# A minibinder for the bacteriophage T5 Orf172 DNA-binding domain-containing protein from Weeksellaceae

Target sequence: MEKKLLEFIEYHKIDKYDIIDANGQSISDIKDDMKKNDILFAYNTTPCGNAGHTIRDRHSHCIVCNTAHIAFMKRTKETGYVYIAGSIIKNYIKVGMTTEDPEKRIGKLNSRKVGNTNDWVVIKAVKCDYANQVEIGIQQQLLKYKVDGDIYDGDTESSEIYRCKYDKANDIFESYLEEKEVIRKDNKSYLVNPEKYNNFRNLANPKYF

Starting binder sequence: MTEEEREELREEIFMLIRFMRREVKGIKDKPEDFEEALEFLEEEASNDDSDIEALFEKAYEVFDAMEEAKQ

This is the structural model for those sequences.
Amino acid sequence: MEKKLLEFIEYHKIDKYDIIDANGQSISDIKDDMKKNDILFAYNTTPCGNAGHTIRDRHSHCIVCNTAHIAFMKRTKETGYVYIAGSIIKNYIKVGMTTEDPEKRIGKLNSRKVGNTNDWVVIKAVKCDYANQVEIGIQQQLLKYKVDGDIYDGDTESSEIYRCKYDKANDIFESYLEEKEVIRKDNKSYLVNPEKYNNFRNLANPKYF
Amino acid sequence: MTEEEREELREEIFMLIRFMRREVKGIKDKPEDFEEALEFLEEEASNDDSDIEALFEKAYEVFDAMEEAKQ
């Protein structure tokens, strides 16, 4: 492996198991093998059209021309907690993801008054690989209950808040994990009575049906 | 393409859009039609008849434009 290539890999913190030698091939020639083996990047590829670089992601984009693609691709494999949280004051359910302790994350949400409330409690959390993808998949099935618009201080883009019962969100959460055969690396149980979060209504948002 | 492959690409498009929305907060003079572009991608990625592979590449074009605006 060339010295410059090794320096690039080390600087961008690319895991040695996330990159392979393309052996002069294009990404289209090796993409199925990369996907099967869960490999994000390849070196020694055909040269890119912009500058002749030979390091690409699995989607054939040159990661030397735009190194921000590296950070994005690494997030697609990120391990973390996917969690369900509730607010009794607002009758809200939140589904989110964090790489830190879920209770620490919820403390930050309360400090910032996400959703115009400070009584968020984590009810359930499961640690898994591909946590960002798992989070998105669950949230897509909750879309019709999503709370719209700016709720507090420009937090709309991270506002994964739903007007539904805990059991609705939990049923979707568990069904997604079973359907996708998600491996649970850690399950956190909390000293909270989840039935307190079932007194909510499932309030469909007309925008999403 | 299979329905599973299509669903996977759609999820990747949504992951990229979410990544971009977090990143754009650090940009002083974001492109005028940036949010419109993201809304278009969201709408079209949800459309069962869309060309999901073309949308994925369009999402990367928006990403590259955003990264250029940082510089």
């Amino acid at each position: 492996m060339e010295k410059k290539l090794l320096e690039f890999i080390e600087y961008h913190k690319i895991d040695k198991y996330d990159i392979i030698d393309a052996n002069g091939q294009s990404i289209s020639d090796i993409k199925d093998d990369m996907k099967k083996n869960d490999i994000l990047f390849a070196y020694n590829t055909t040269p890119c059209g912009n500058a002749g670089h030979t390091i690409r992601d699995r989607h054939s984009h040159c990661i030397v021309c735009n190194t921000a693609h590296i950070a994005f691709m690494k997030r697609t494999k990120e391990t973390g907690y996917v969690y369900i949280a509730g607010s009794i004051i607002k009758n809200y359910i939140k589904v989110g993801m964090t790489t830190e302790d879920p209770e620490k994350r919820i403390g930050k949400l309360n400090s910032r008054k996400v959703g115009n409330t400070n009584d968020w409690v984590v009810i359930k959390a499961v640690k898994c690989d591909y946590a960002n993808q798992v989070e998105i998949g669950i949230q897509q099935q909750l879309l019709k209950y999503k709370v719209d618009g700016d709720i507090y201080d420009g937090d709309t883009e991270s506002s994964e808040i739903y007007r539904c019962k805990y059991d609705k969100a939990n049923d979707i959460f568990e069904s997604y994990l079973e359907e996708k055969e998600v491996i649970r690396k850690d399950n956190k149980s909390y000293l909270v009575n989840p039935e307190k979060y079932n007194n909510f209504r499932n309030l469909a948002n007309p925008k999403y049906f | 393409m299979t329905e599973e492959e299509r669903e996977e690409l759609r999820e990747e498009i949504f992951m990229l859009i979410r990544f971009m929305r977090r990143e754009v907060k650090g940009i002083k003079d974001k492109p005028e039609d940036f949010e419109e572009a993201l809304e278009f991608l969201e709408e079209e990625a949800s459309n069962d008849d869309s060309d999901i592979e073309a949308l994925f590449e369009k999402a990367y074009e928006v990403f590259d434009a955003m990264e250029e605006a940082k510089q």

The structures and binding effects described here all come from prediction, and none has been measured.

## Helices 1 and 3 of the binder

The first variant changes the binder from E to I at position 12, E to P at 57, F to M at 63 and E to D at 67. It comes out far behind the starting design in the prediction. The original residues contact the target's H59, H61, N66, A68 and H69, but the variant cannot be placed reliably on the target. Proline may disrupt helix 3, though its effect is not isolated. The starting design remains the running best.

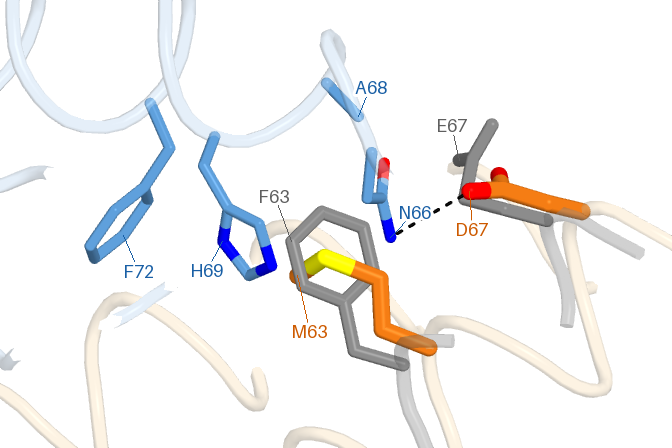
F to M at position 63 and E to D at 67, with old side chains gray, new ones orange, and target N66, A68, H69 and F72 blue. Only one of the repeated predictions is pictured each time, with dashes for its possible hydrogen bonds; the text follows the consensus of the predictions, so the two can differ.

Next, E to H at position 5 with R to Y at 22 is predicted to bind more weakly, and the pair is dropped. Position 5 has no lasting target contact either way. Tyrosine removes a positive charge near the target's R75 but finds no steady partner, so the contacts leave the loss unexplained.

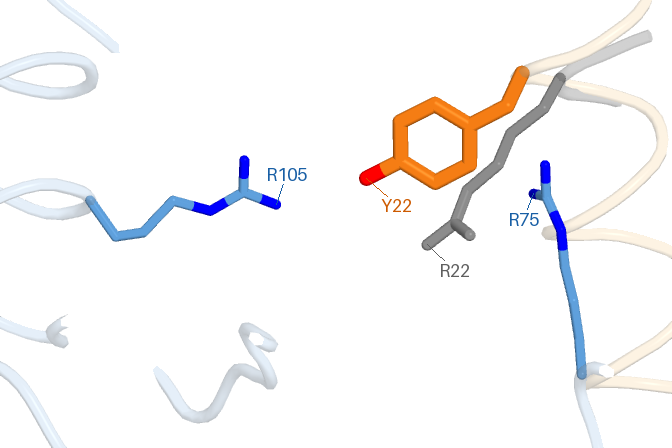
R to Y at position 22, with target R75 and R105.

E to Y at position 11 with Y to S at 60 is strongly disfavored by the calculation. In the running best, binder E11 lies against target Q133 and I136, and binder Y60 against H61, H69 and F72. The variant has no dependable modelled pose. Serine is probably too small to replace the ring, but either replacement could be responsible.

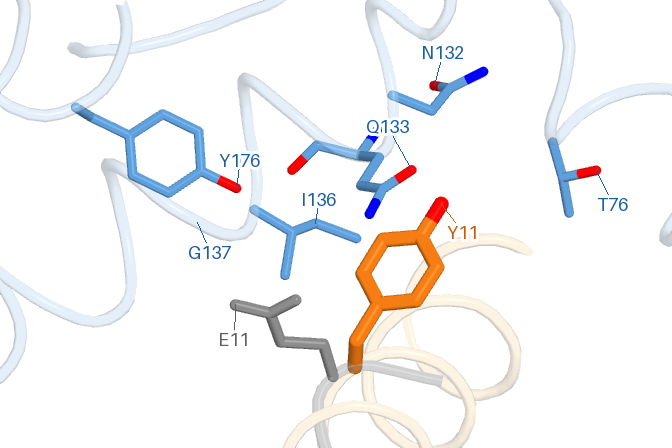
E to Y at position 11, with target Q133, I136 and their neighbours.

R to N at position 10 with F to Y at 19 leaves the prediction about level, and neither is kept. Binder R10 only grazes target Q140, so asparagine has little to lose. Tyrosine at 19 gives up target A71 but still rests on F72 and R75, suggesting that either aromatic ring can serve.

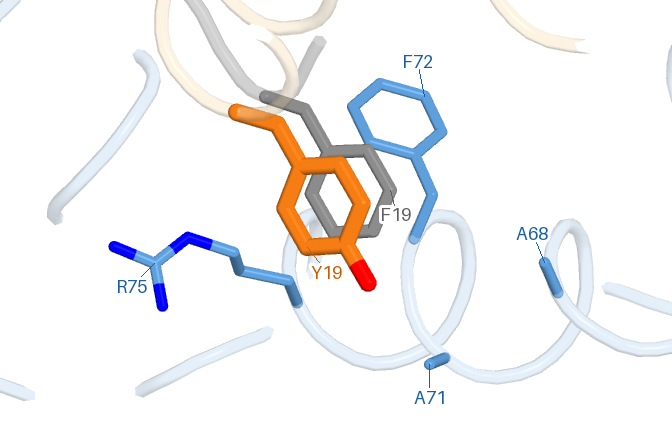
F to Y at position 19, with target A68, A71, F72 and R75.

## The target surface around E135 and F72

R to Q at position 18, on its own, is predicted to bind far more tightly and becomes the running best. The arginine looks well placed, forming salt bridges with target E135 and E160, hydrogen bonding to Q139 and leaning on I136. Glutamine instead hydrogen bonds to target R75, N132, E135 and E160, while binder R22 picks up a salt bridge to E160. A neutral amide both donates and accepts hydrogen bonds, which probably suits this mixture of charges better than a long cation does.

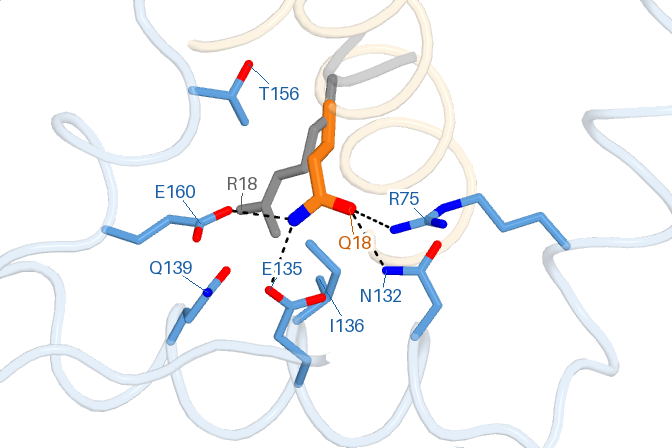
R to Q at position 18, with target residues including R75, N132, E135 and E160.

The next variant combines E to I at position 11, S to R at 46, Y to F at 60 and E to T at 67. It comes out ahead in the prediction, and all four are carried forward. Isoleucine trades a hydrogen bond to target Q133 for packing against it, and offers a nonpolar neighbour to I136. Arginine reaches from helix 2 to target L143 and Y208, despite the positive K146 nearby. Phenylalanine adds target H59 to the ring's contacts, and threonine hydrogen bonds to target N66. Binder E57 loses its hydrogen bond to target H61. Better nonpolar packing is a plausible reason, but no single replacement can take the credit.

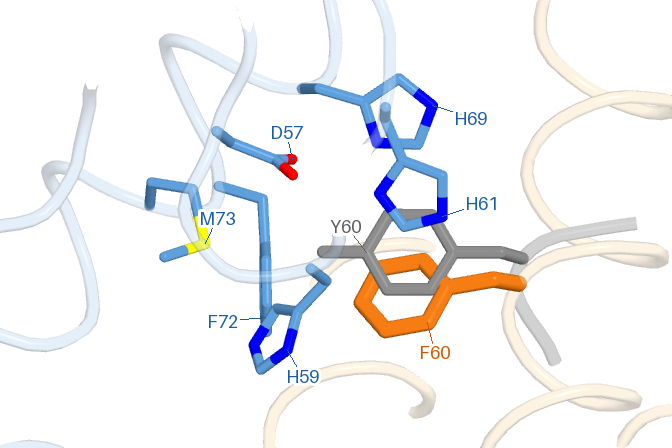
Y to F at position 60, with target residues including H59, H61, H69 and F72.

F to L at position 14 makes little difference to the calculation and is not adopted here. Leucine covers the same target residues, I136 and Q140, so this contact does not seem to need a ring.

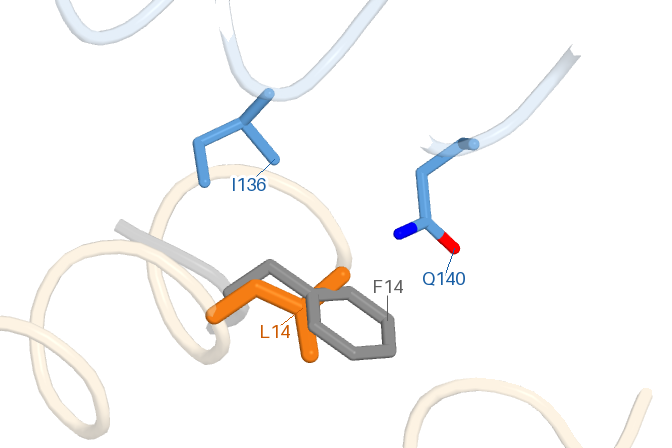
F to L at position 14, with target I136 and Q140.

R to E at position 10, F to Y at 14, M to S at 15 and F to L at 60 together fall behind in the prediction. Position 10 loses only a glancing contact, and 14 keeps its partners. Serine, however, exchanges methionine's packing on target N132, Q133 and I136 for a hydrogen bond to N132, and leucine at 60 retains only target H61. The smaller side chains probably leave too much surface uncovered.

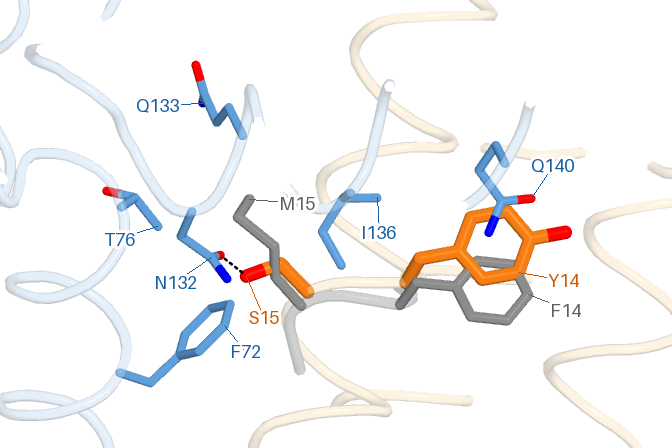
M to S at position 15 and F to Y at 14, with target residues including N132, Q133, I136 and Q140.

## Around target R75 and I136

With L to I at position 16, F to N at 19, R to L at 22 and D to H at 64, predicted binding is much weaker. Isoleucine still meets target F72, but asparagine loses the ring's contacts with target A71 and R75, and leucine only brushes R75. Histidine gives up aspartate's hydrogen bonds to target N66 and H69. Losses on both helices may add up here.

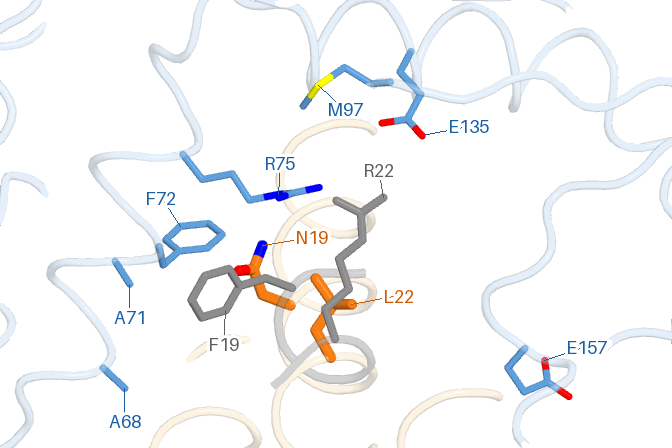
F to N at position 19 and R to L at 22, with target residues including A71, F72 and R75.

R to E at position 22, E to S at 61, F to L at 63 and A to E at 69 roughly tie with the running best in the prediction and are not kept. Glutamate at 22 turns a likely repulsion from target R75 into a salt bridge. Against that, leucine at 63 loses the packing on target A68 and H69, and binder Q18 loses its bond to target E160. Positions 61 and 69 stay off the interface. The effects may cancel, or each may be small.

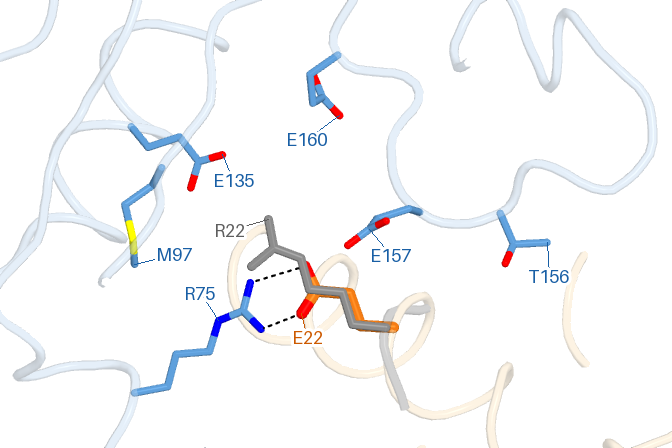
R to E at position 22, with target residues including R75, T156 and E160.

The calculation disfavors the next set: I to F at position 11, F to Y at 14, F to Y at 63 and T to I at 67. The new rings at 11 and 14 keep the old contacts, but positions 63 and 67 let go of target N66, A68 and H69. The binder also shifts, and its Q18 loses hydrogen bonds to target N132 and E160. Added bulk may be displacing it from those polar partners.

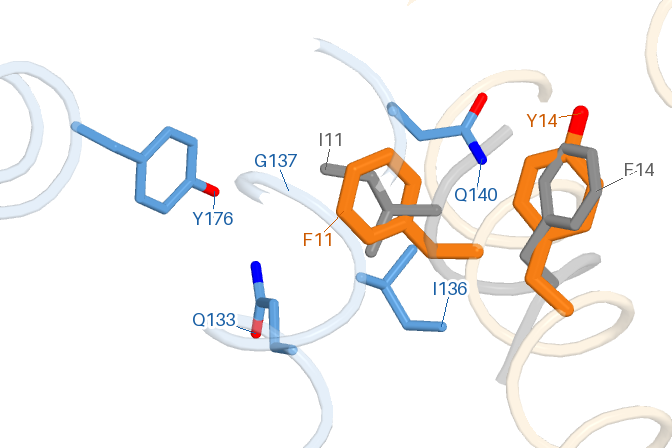
I to F at position 11 and F to Y at 14, with target residues including Q133, I136, G137 and Q140.

F to L at position 14 returns, now with K to L at 70. The pair is favored by the calculation and becomes the running best. Leucine at 14 again lies on target I136 and Q140, while neither residue at 70 has a steady target contact. Since the replacement at 14 is neutral alone, the gain seems to need the one at 70, but the contacts do not show why.

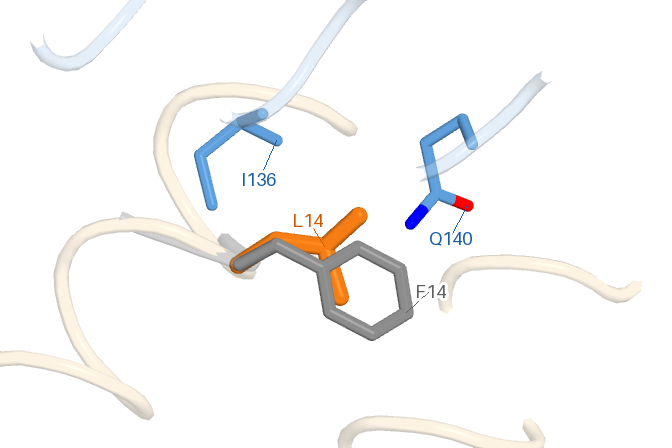
F to L at position 14, beside target I136 and Q140.

I to L at position 11, L to A at 16, R to K at 21 and F to L at 60 come out far behind in the prediction. Position 11 loses target Q133 and position 60 loses target H59, though alanine still touches F72. Lysine hydrogen bonds to target T156 and S159 but sits near K146. The binder shifts, separating its L14 from target Q140, its M15 from F72 and its Q18 from N132. The trimmed hydrophobic face probably seats less well.

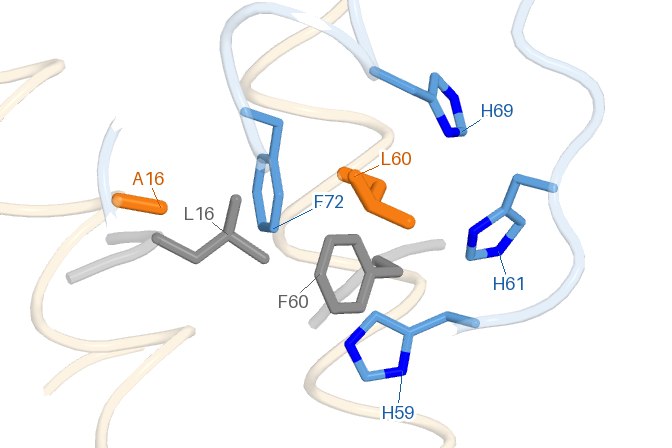
F to L at position 60 and L to A at 16, with target H59, H61, H69 and F72.

## Binder helix 2 and the target's histidines

L to I at position 41 leaves predicted binding essentially unchanged. Neither side chain engages the target, and a new salt bridge between binder K25 and target E157 brings no evident benefit. The running best stands.

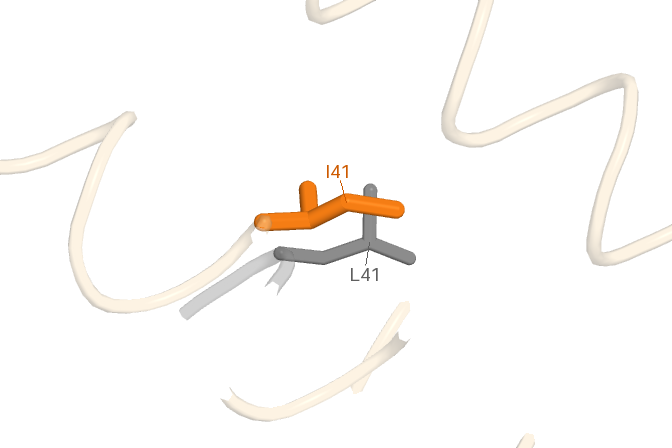
L to I at position 41, with no target residue close enough to draw.

E to Q at position 42 is also neutral in the calculation and is left behind. Glutamate only skims target K146, so removing its charge apparently costs little.

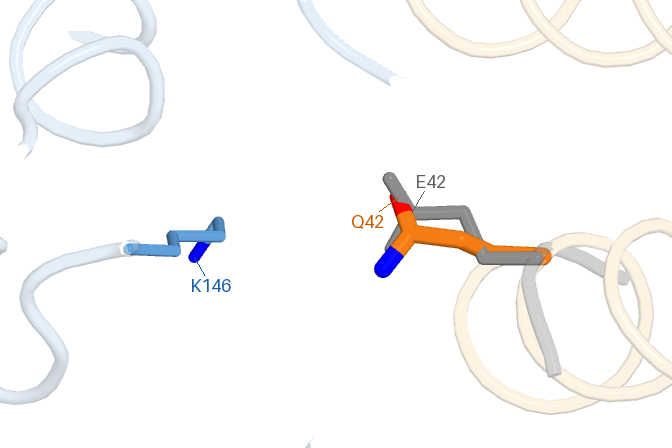
E to Q at position 42, with target K146.

E to A at position 32 with F to L at 63 comes out level in the prediction and is not retained. Position 32 sits in a loop with no steady target contact. Leucine keeps target H69 but loses A68, again suggesting that the ring at 63 is dispensable.

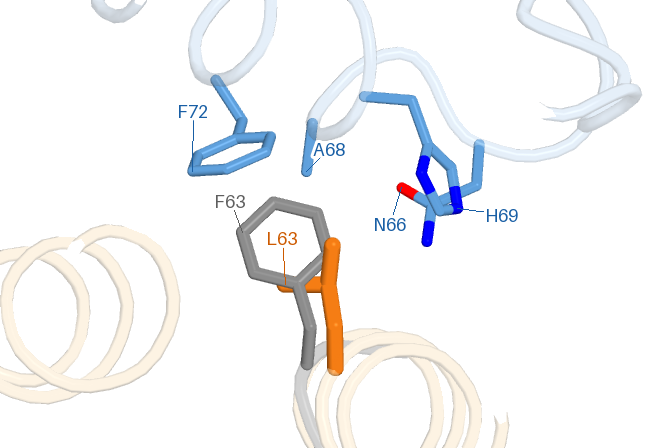
F to L at position 63, with target N66, A68, H69 and F72.

M to R at position 15, L to I at 16, F to Y at 60 and F to I at 63 are predicted to bind more weakly. The contacts hardly suggest this: arginine adds hydrogen bonds to target T76 and N132, tyrosine bonds to target D57 and H69, and both isoleucines touch F72. One possibility is that the new bonds do not repay the cost of stripping water from the polar groups.

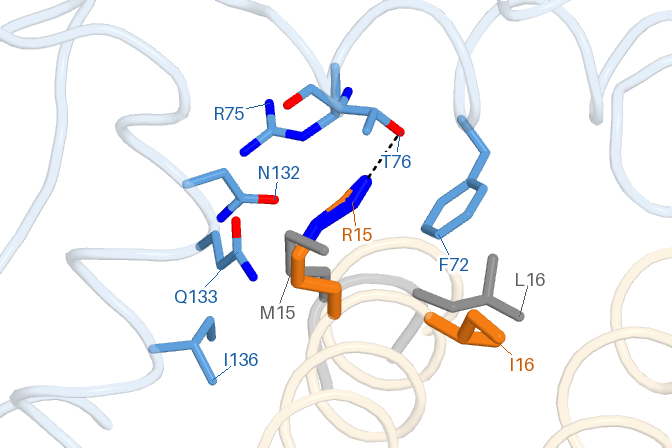
M to R at position 15 and L to I at 16, with target residues including F72, T76, N132 and Q133.

R to Y at position 46 with F to R at 63 is disfavored by the calculation. Tyrosine still lies on target L143 but lacks the hydrogen bond to Q140, and arginine at 63 keeps target A68 while losing H69. Elsewhere, binder F19 comes off target A71 and F72, and binder F60 off H59, which may matter as much as the local changes.

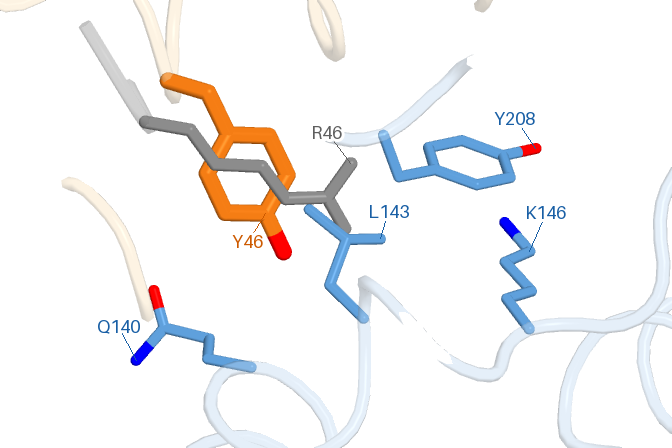
R to Y at position 46, with target Q140, L143, K146 and Y208.

## The whole interface

The overall best design carries E to I at position 11, F to L at 14, R to Q at 18, S to R at 46, Y to F at 60, E to T at 67 and K to L at 70. It comes out far ahead of the start in the prediction, with a confidently modelled interface.

Final binder sequence: MTEEEREELRIEILMLIQFMRREVKGIKDKPEDFEEALEFLEEEARNDDSDIEALFEKAFEVFDAMTEALQ

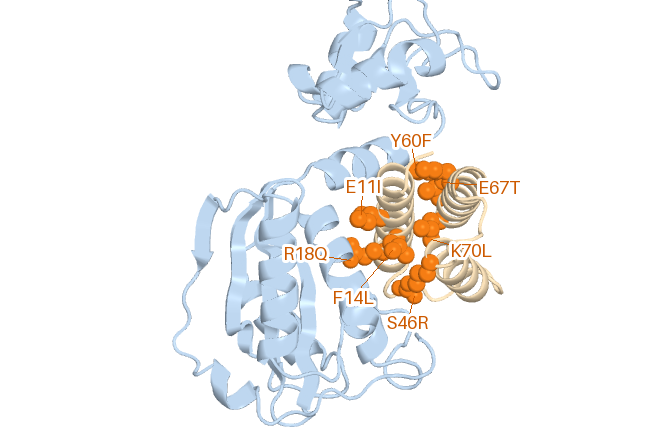
The final complex, with the target pale blue, the binder pale orange and side chains that differ from the start as orange spheres.

The predictions most clearly favor glutamine over arginine at binder position 18, facing target N132, E135 and E160. This is the only gain from a lone replacement, so the other preferences are less certain.

Around it, they favor a nonpolar face on helix 1: isoleucine at 11 and leucine or phenylalanine at 14 against target I136, then methionine at 15, leucine at 16 and an aromatic ring at 19 around target F72. On helix 3, they favor phenylalanine at 60 among target H59, H61, H69 and F72, phenylalanine or leucine at 63, and short hydrogen-bonding side chains, aspartate at 64 and threonine at 67, by target N66. Arginine at 46 extends the interface to target Q140 and L143.

Variants that shrink positions 15, 19 or 60, put a charge at 15, place a ring at 11 or introduce proline into helix 3 all fall behind in the prediction, though always alongside other replacements. Extra salt bridges and hydrogen bonds are no guarantee of tighter predicted binding, especially when the nonpolar packing is disturbed.